Binder design against an archaeal dinitrogenase iron-molybdenum cofactor biosynthesis domain-containing protein

Target sequence: MRFAIAVSGIKVSGPGEAGEILVYDMDESSKLLESYENPALTVLTARGIAMIKSVIDKGVEKLVISGIGDHAFEYAAGRIELLNGHGMSRDEVLAKILKGELEQVKVASHRVGHHHTHS

Starting minibinder: MEAEEEVERLASEYLELLLEVAERASRGEIDEELYREVRRRLRRLRRRKRRIFREGGLSKDEKIEIKKHVIEDSDEDIERYLEESLRRRRR

In silico complex, binder last:
């Protein structure tokens, strides 16, 4: 099993905004397998979707993020499990993920939170 | 219901097409062949959308409304990319 963390520096970040994606082996050591520049940074729209596709292509089953828009959330549904790392560093995620202590993202945030303002 | 699964599948297909178009557009790679292929796929998606939205008896459930919104936004974004590619080729 593989998991990924979307980060900007040491902090967990969003799919369309993260600078780097870290891919780990989900064993007891959480070995880092790969890090790569977020492909979302090369597109104008569909940014979160592009990032999510990139981790799926690497065999990732769980993705840790902070915030997610409607399009990326709908794309991820049925394809990959989303875990909430909002307010956490990469190291905090590593400490929690093997213990099953990260909550699933169950709804798209309006950006962060429950307020939804769309046309 | 089968109608709800059809909306989810349609949204997924729209998002896949949007991603492909956005990536190719960012590289200036929407040539005439790709443009025609995307138009053909978009027409098929639009026919499915109209059938599903008209005939499905879809509820006003929040989850379904979000999927409908994603479908409409994706359609608009794809159209925008296609129109921009035409303007570039005519210049």
């Amino acid at each position: 099993m593989r998991f990924a963390i979307a980060v900007s520096g040491i902090k967990v970040s969003g799919p369309g905004e993260a600078g780097e994606i870290l891919v780990y082996d989900m064993d007891e050591s959480s070995k880092l397998l790969e890090s790569y520049e977020n492909p979302a940074l090369t597109v104008l729209t569909a940014r979160g979707i592009a990032m999510i596709k990139s981790v799926i292509d690497k065999g990732v089953e769980k993705l840790v993020i902070s915030g997610i828009g409607d399009h990326a959330f709908e794309y991820a549904a049925g394809r990959i499990e989303l875990l909430n790392g909002h307010g956490m560093s990469r190291d905090e995620v590593l400490a929690k993920i093997l213990k099953g202590e990260l909550e699933q993202v169950k709804v798209a945030s309006h950006r962060v939170g429950h307020h939804h303002t769309h046309s | 219901m089968e109608a709800e699964e059809e909306v989810e599948r349609l949204a997924s297909e729209y998002l896949e097409l949007l991603l492909e178009v956005a990536e190719r557009a960012s590289r200036g790679e929407i040539d005439e062949e790709l443009y025609r292929e995307v138009r053909r796929r978009l027409r098929r998606l639009r026919r499915r959308k109209r059938r599903i939205f008209r005939e499905g008896g879809l509820s006003k459930d929040e989850k379904i409304e979000i999927k409908k919104h994603v479908i409409e936004d994706s359609d608009e974004d794809i159209e925008r990319y296609l129109e921009e590619s035409l303007r570039r080729r005519r210049r």

All structures and binding outcomes here are computed predictions, untested by experiment.

Mutant 1. The binder swaps Glu16→Leu + Ala22→Ser + Glu23→Ala were predicted to be harmful. On helix 1, Glu16 had formed a salt bridge with target Arg79, while Ala22 and Glu23 lay at the fringe near target Val43. Leucine could not keep that charge pair, but no reliable complex emerged to show which swap mattered. The starting binder remained the working design.

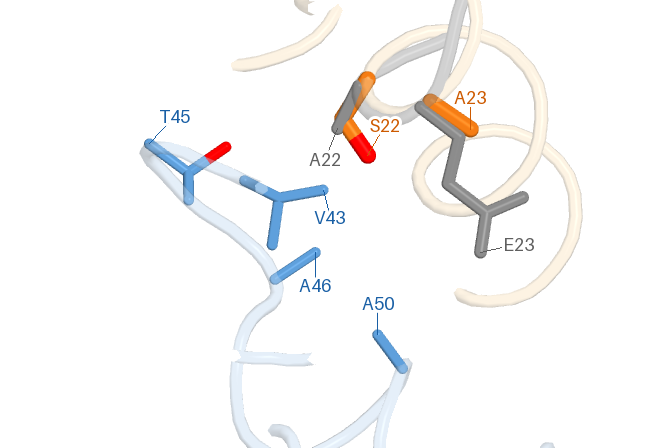
Ala22→Ser + Glu23→Ala laid onto the starting pose near target Val43, Thr45, Ala46 and Ala50, with old side chains gray, new ones orange and target residues blue. Here and below, any dashes link polar atoms that lie close in one sampled model; some don't hold up in repeat predictions, and the text doesn't count them.

Mutant 2. Leu15→Met + Leu18→Arg + His69→Ser was expected to reduce affinity. Binder Leu15 had nestled against target Ile49, His71, Glu74 and Tyr75, and Leu18 against target Ala46; His69, on helix 3, only grazed target Asp70. The mutant could not be placed with confidence, perhaps because arginine brought a charge onto a nonpolar contact.

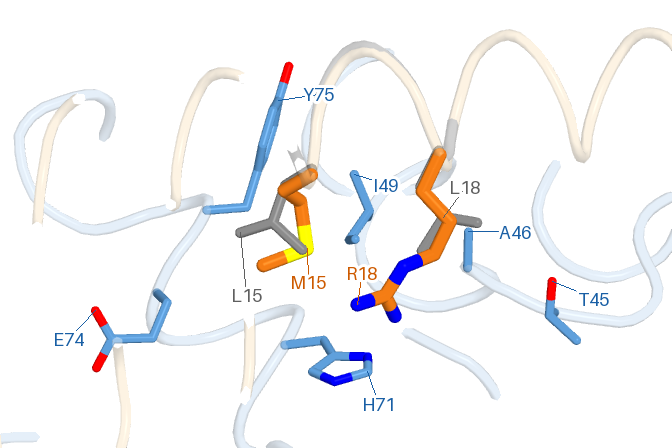
Leu15→Met + Leu18→Arg overlaid on the starting pose, with target Ala46, Ile49, His71 and Tyr75.

Mutant 3. Leu15→Phe + Glu16→Lys + Leu18→Phe was predicted to be harmful, and its docking was uncertain. The rigid rings may have fitted poorly where the leucines had met target Ile49 and Ala46. Lysine also put a positive charge where the binder had paired with target Arg79.

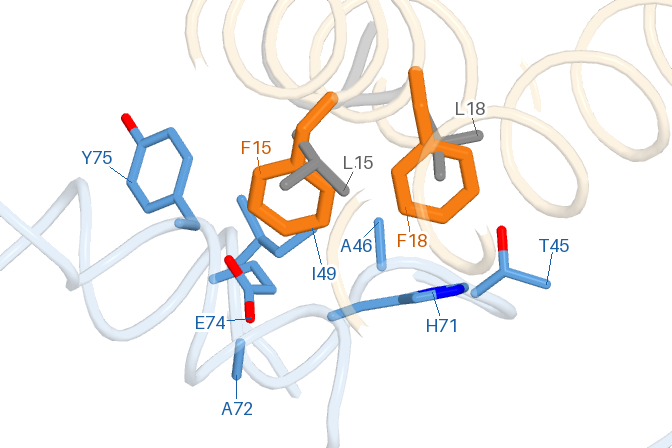
Leu15→Phe + Leu18→Phe overlaid on the starting pose, with target Ala46, Ile49, His71 and Tyr75.

Mutant 4. Glu23→Met + Lys67→Arg + Arg80→Glu was predicted to be helpful and became the working design. Binder Arg67 kept the lysine's salt bridge to target Glu74, Met23 just brushed target Val43, and position 80 made no lasting contact before or after. Arginine offers a carboxylate more hydrogen-bond donors than lysine does, but such similar contacts did not explain the gain.

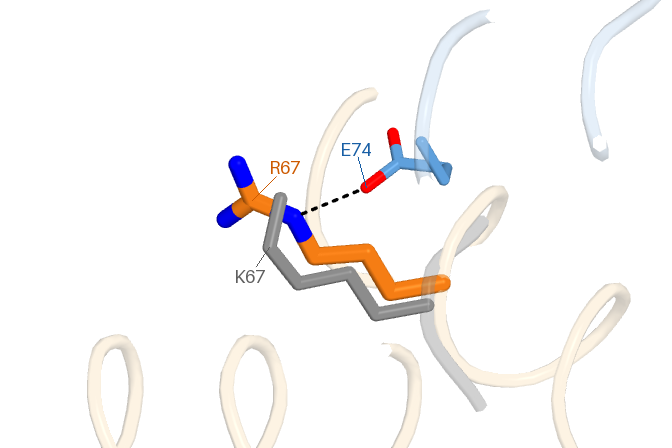
Lys67→Arg beside target Glu74.

Mutant 5. A large reduction in affinity was expected from His69→Asn + Ser74→Thr, both on helix 3. In the working design, His69 rested against target His116 and Ser74 lightly touched target His71. Losing the ring or adding a branch near His71 might have disturbed the fit, though the mutant gave no dependable pose to examine.

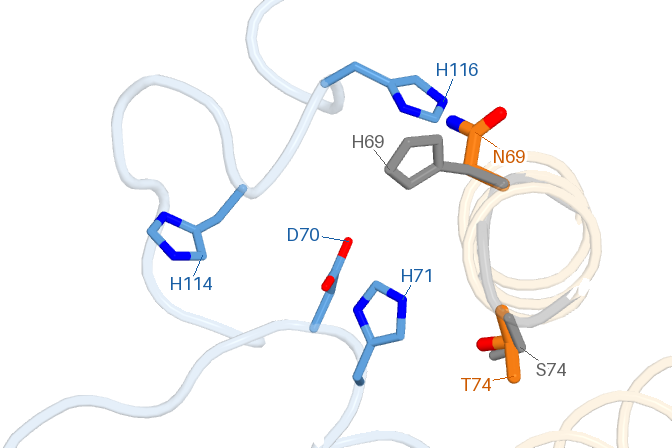
His69→Asn + Ser74→Thr overlaid on the earlier pose, with target Asp70, His71, His114 and His116.

Mutant 6. Glu62→Thr + Arg67→Tyr was predicted to be very harmful, leaving the binding mode unresolved. Binder Glu62 had no stable partner on the target, whereas Arg67 had paired with target Glu74. A bulky, uncharged tyrosine at that acidic site was therefore the likelier cause.

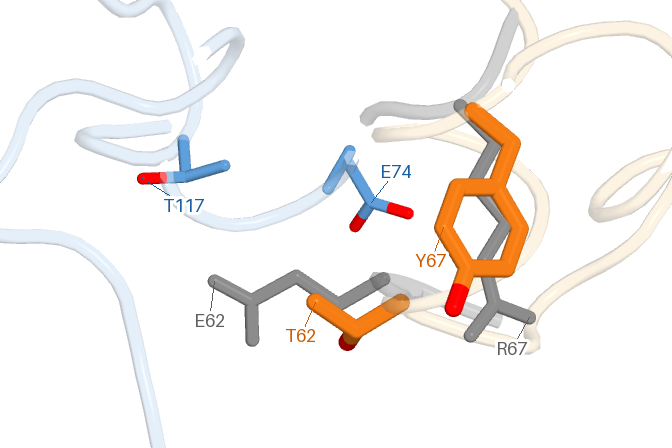
Arg67→Tyr + Glu62→Thr overlaid on the earlier pose, with target Glu74 and Thr117.

Mutant 7. Met23→Arg + Val70→Leu was expected to reduce affinity sharply. Binder Val70 had sat against target Asp70 and His71, while Met23 was peripheral. No convincing complex formed. Leucine branches farther from the backbone than valine and may have had the wrong shape, although the added arginine could not be cleared.

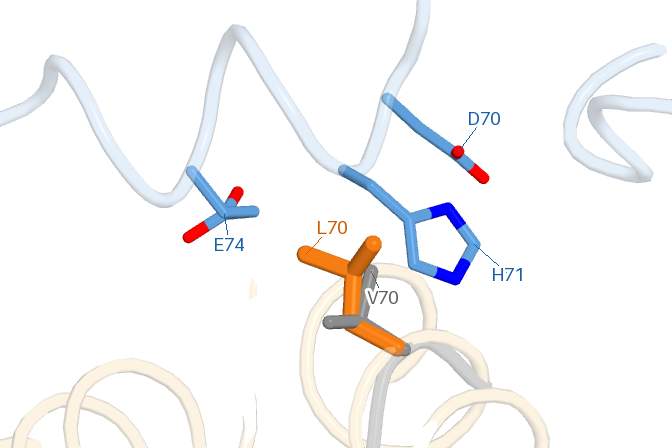
Val70→Leu overlaid on the earlier pose, with target Asp70, His71 and Glu74.

Mutant 8. Ser12→Gln + Tyr81→Thr was predicted to be very helpful and was carried forward. On helix 1, Gln12 kept the serine's hydrogen bond to target Arg79 and, with its longer reach, added one to the backbone of target Glu74. On helix 3, Thr81 gave up the tyrosine's hydrogen bonds to target Thr45, but binder Asp77 now hydrogen-bonded to that residue and Ala22 settled against it. Removing the ring may have let the helices seat more closely; neither swap was tried alone.

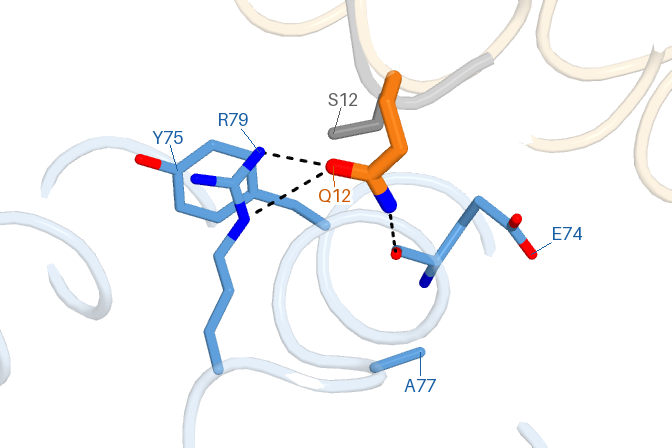
Ser12→Gln with target Glu74, Tyr75, Ala77 and Arg79.

Mutant 9. Glu8→His + His69→Tyr + Ser74→Tyr was predicted to be very harmful. Binder Glu8 had sat near the like charge of target Glu74. His69 had lain against target Arg111 and hydrogen-bonded to the backbone of target Val112, and Ser74 had skimmed target His71. With the new pose uncertain, one possibility was that crowding by the tyrosines outweighed any relief of repulsion.

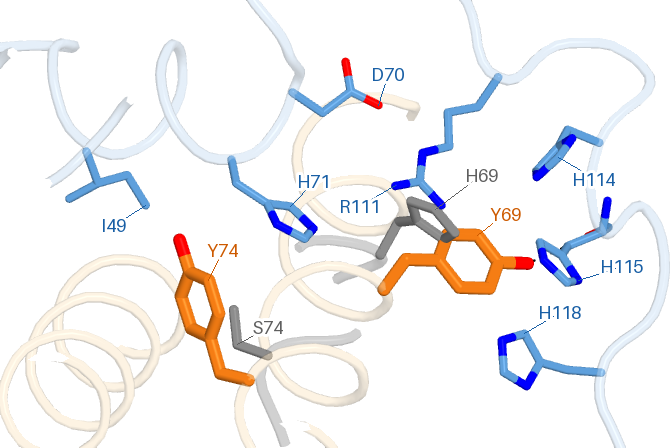
His69→Tyr + Ser74→Tyr with target Asp70, His71, Arg111 and His114.

Mutant 10. Met23→Leu + Asp73→Glu was predicted to be harmless, without a gain, and was not kept. Leu23 made the same glancing contacts with target Val43 and Ala50 as methionine. Binder Glu73 preserved the packing against target His71, though its longer side chain brought negative charge near target Asp70.

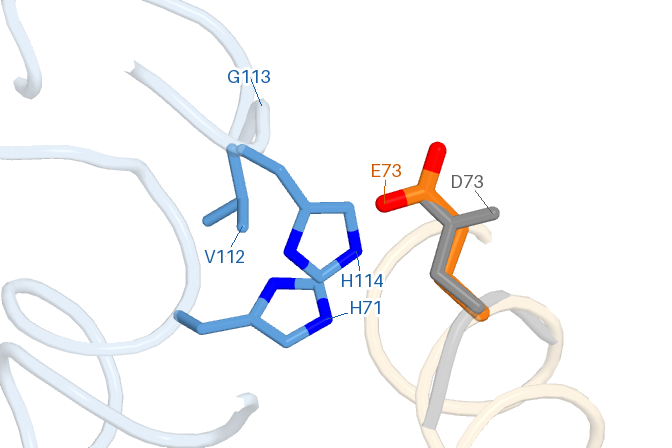
Asp73→Glu with target His71, Val112, Gly113 and His114.

Mutant 11. Affinity was expected to fall steeply with Ala11→Arg + Leu18→Arg. Binder Ala11 had been just within reach of target Glu74, a possible partner for arginine, but no trustworthy pose resulted. As in mutant 2, a long, charged side chain had replaced the leucine on target Ala46, suggesting that this contact needed to stay nonpolar.

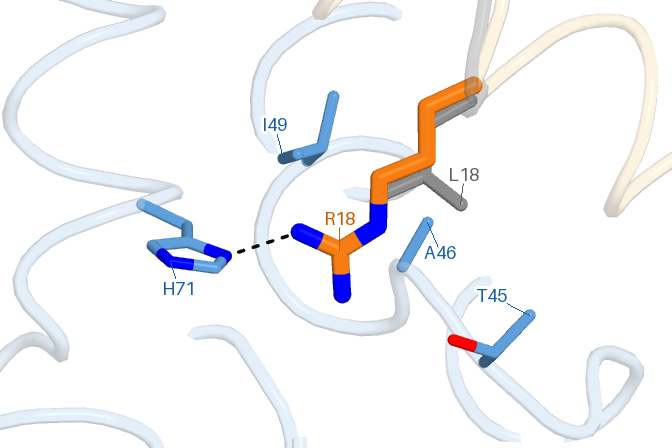
Leu18→Arg with target Thr45, Ala46, Ile49 and His71.

Mutant 12. Glu8→Asp + Leu15→His + Val70→Tyr was predicted to be very harmful and could not be docked reliably. Asp8 retained the negative charge near target Glu74. The other swaps put polar rings in place of the aliphatic side chains that met target His71 from the two helices, plausibly disrupting the center of the interface.

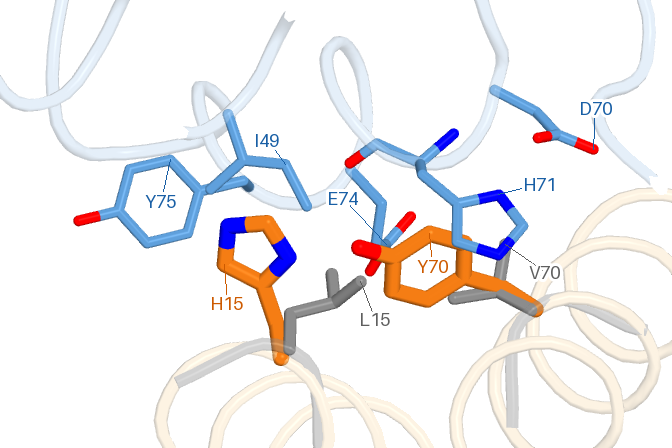
Leu15→His + Val70→Tyr overlaid on the earlier pose, with target Ile49, Asp70, His71 and Tyr75.

Mutant 13. Leu15→His + Leu18→Tyr + Asp77→Leu was expected to reduce affinity greatly. It replaced both leucines facing target Ile49 and Ala46 and removed the binder carboxylate that had hydrogen-bonded to target Thr45. Any of these losses could have accounted for the poorly defined complex.

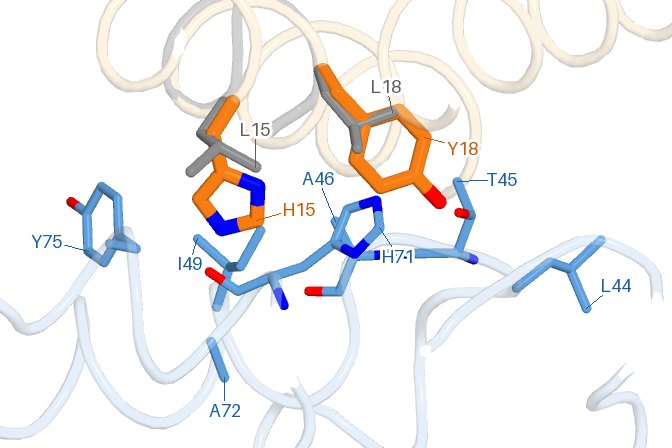
Leu15→His + Leu18→Tyr overlaid on the earlier pose, with target Thr45, Ala46, Ile49 and Tyr75.

Mutant 14. Glu8→Lys + Glu16→Ile + Arg67→Lys was predicted to be neutral and was set aside. Lys8 removed the like-charge pairing with target Glu74 but hardly touched it, while Lys67 kept the salt bridge and packing there. Ile16 lost the bridge to target Arg79, and binder His69 lost its backbone hydrogen bond to target Val112. The Arg79 bridge thus seemed dispensable, though gains and losses may have cancelled.

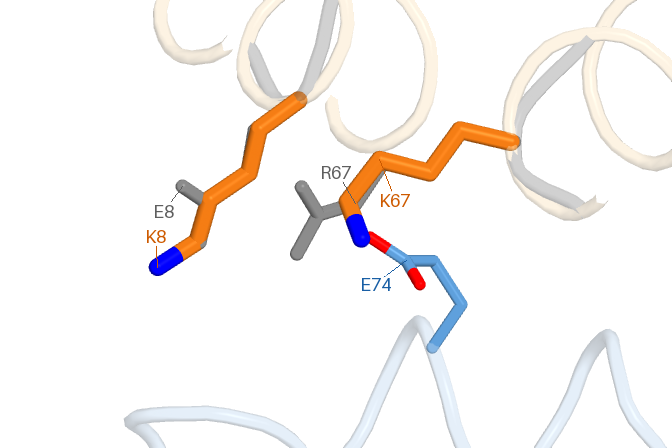
Arg67→Lys + Glu8→Lys with target Glu74.

Mutant 15. Ala22→Leu + Val70→Leu was predicted to be very harmful, with no credible pose. Binder Ala22 had fitted against target Thr45, probably leaving little room for leucine. Leucine at binder position 70, facing target Asp70 and His71, was shared with mutant 7 and so came under further suspicion.

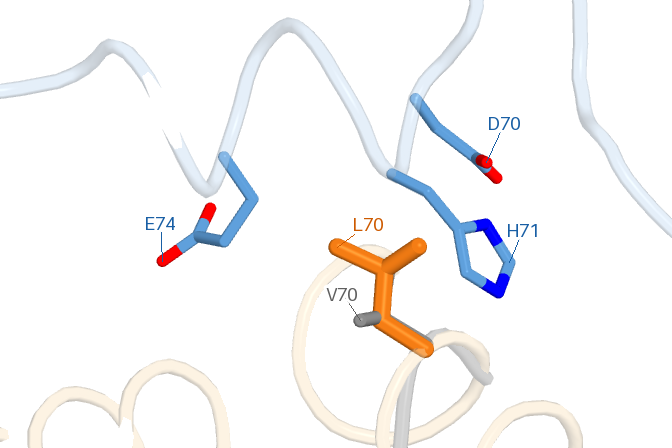
Val70→Leu overlaid on the earlier pose, with target Asp70, His71 and Glu74.

Mutant 16. Glu16→Asp + Ile66→Met + Arg67→His was expected to leave affinity about the same and was not adopted. Asp16 still bridged to target Arg79, and Met66 packed against target Asp70 and Phe73, where isoleucine had made little contact. His67 exchanged the salt bridge with target Glu74 for a hydrogen bond. Binder Ala11 and Val70 also gained packing on that glutamate, and Gln12 reached the backbone of target Ala77, yet the extra contacts brought no net benefit.

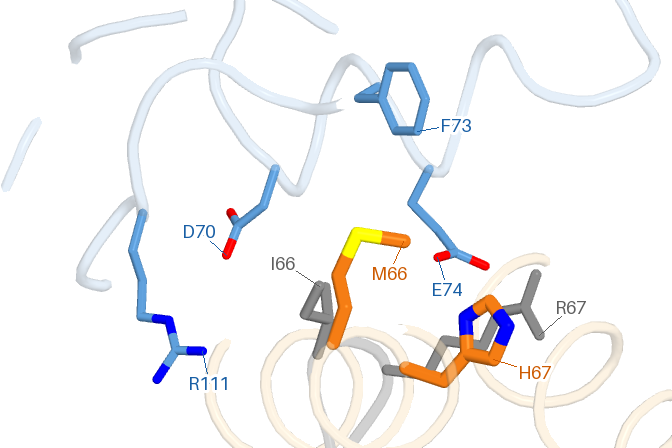
Ile66→Met + Arg67→His with target Asp70, Phe73, Glu74 and Arg111.

Mutant 17. His69→Arg + Val70→Ile + Asp73→Glu was expected to enhance affinity and became the working design. Arg69 traded the histidine's contacts with target Arg111 and Val112 for a salt bridge to target Asp70. Binder Ile70, branched near the backbone like valine, packed against target His71 and Glu74, while Glu73 stayed on His71. Since Asp73→Glu had brought no gain in mutant 10, the other swaps were the likelier contributors, though Arg69 may also have offset the repulsion seen there.

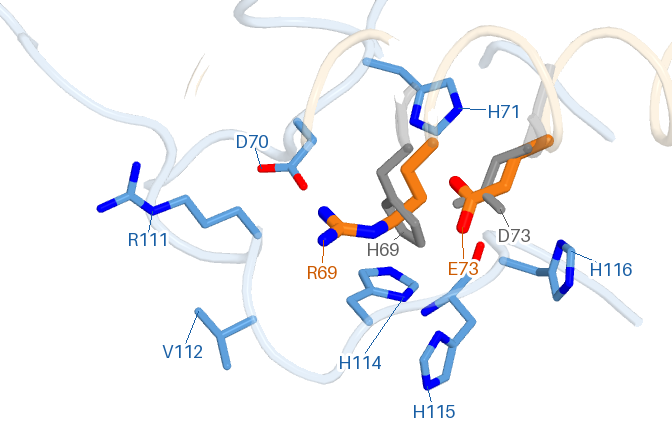
Asp73→Glu + His69→Arg with target Asp70, His71, Arg111 and Val112.

The best design combined the swaps of mutants 4, 8 and 17. Its interface was modelled confidently and was predicted to be far better than the starting one. Binder Glu80, initially without a partner, now hydrogen-bonded to target His118.

Final sequence: MEAEEEVERLAQEYLELLLEVAMRASRGEIDEELYREVRRRLRRLRRRKRRIFREGGLSKDEKIEIRKRIIEESDEDIEETLEESLRRRRR

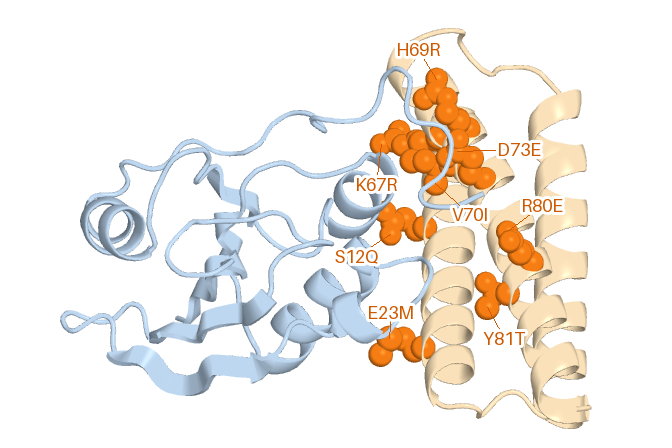
The final complex, with the target pale blue, the binder pale orange and side chains that differ from the start as orange spheres.

For this target, the predictions favored an aliphatic core: binder Leu15 against target Ile49, His71, Glu74 and Tyr75, Leu18 against target Ala46, and Leu19 against target Ile49, Ala50 and Lys53. They also favored valine or isoleucine at binder position 70, against target His71. Around the core, they favored binder Arg69 for target Asp70, a cation or histidine at position 67 for target Glu74, and Gln12 for that glutamate's backbone and target Arg79. Target Thr45 was best served by binder Asp77 and a small Ala22, with threonine at 81. Binder positions 8, 16 and 23 allowed some variety.

The changes to avoid, all judged from combined swaps, were replacing binder Leu15, Leu18 or Ala22, enlarging Ser74, and placing leucine or tyrosine at 70, tyrosine at 67, or serine, asparagine or tyrosine at 69.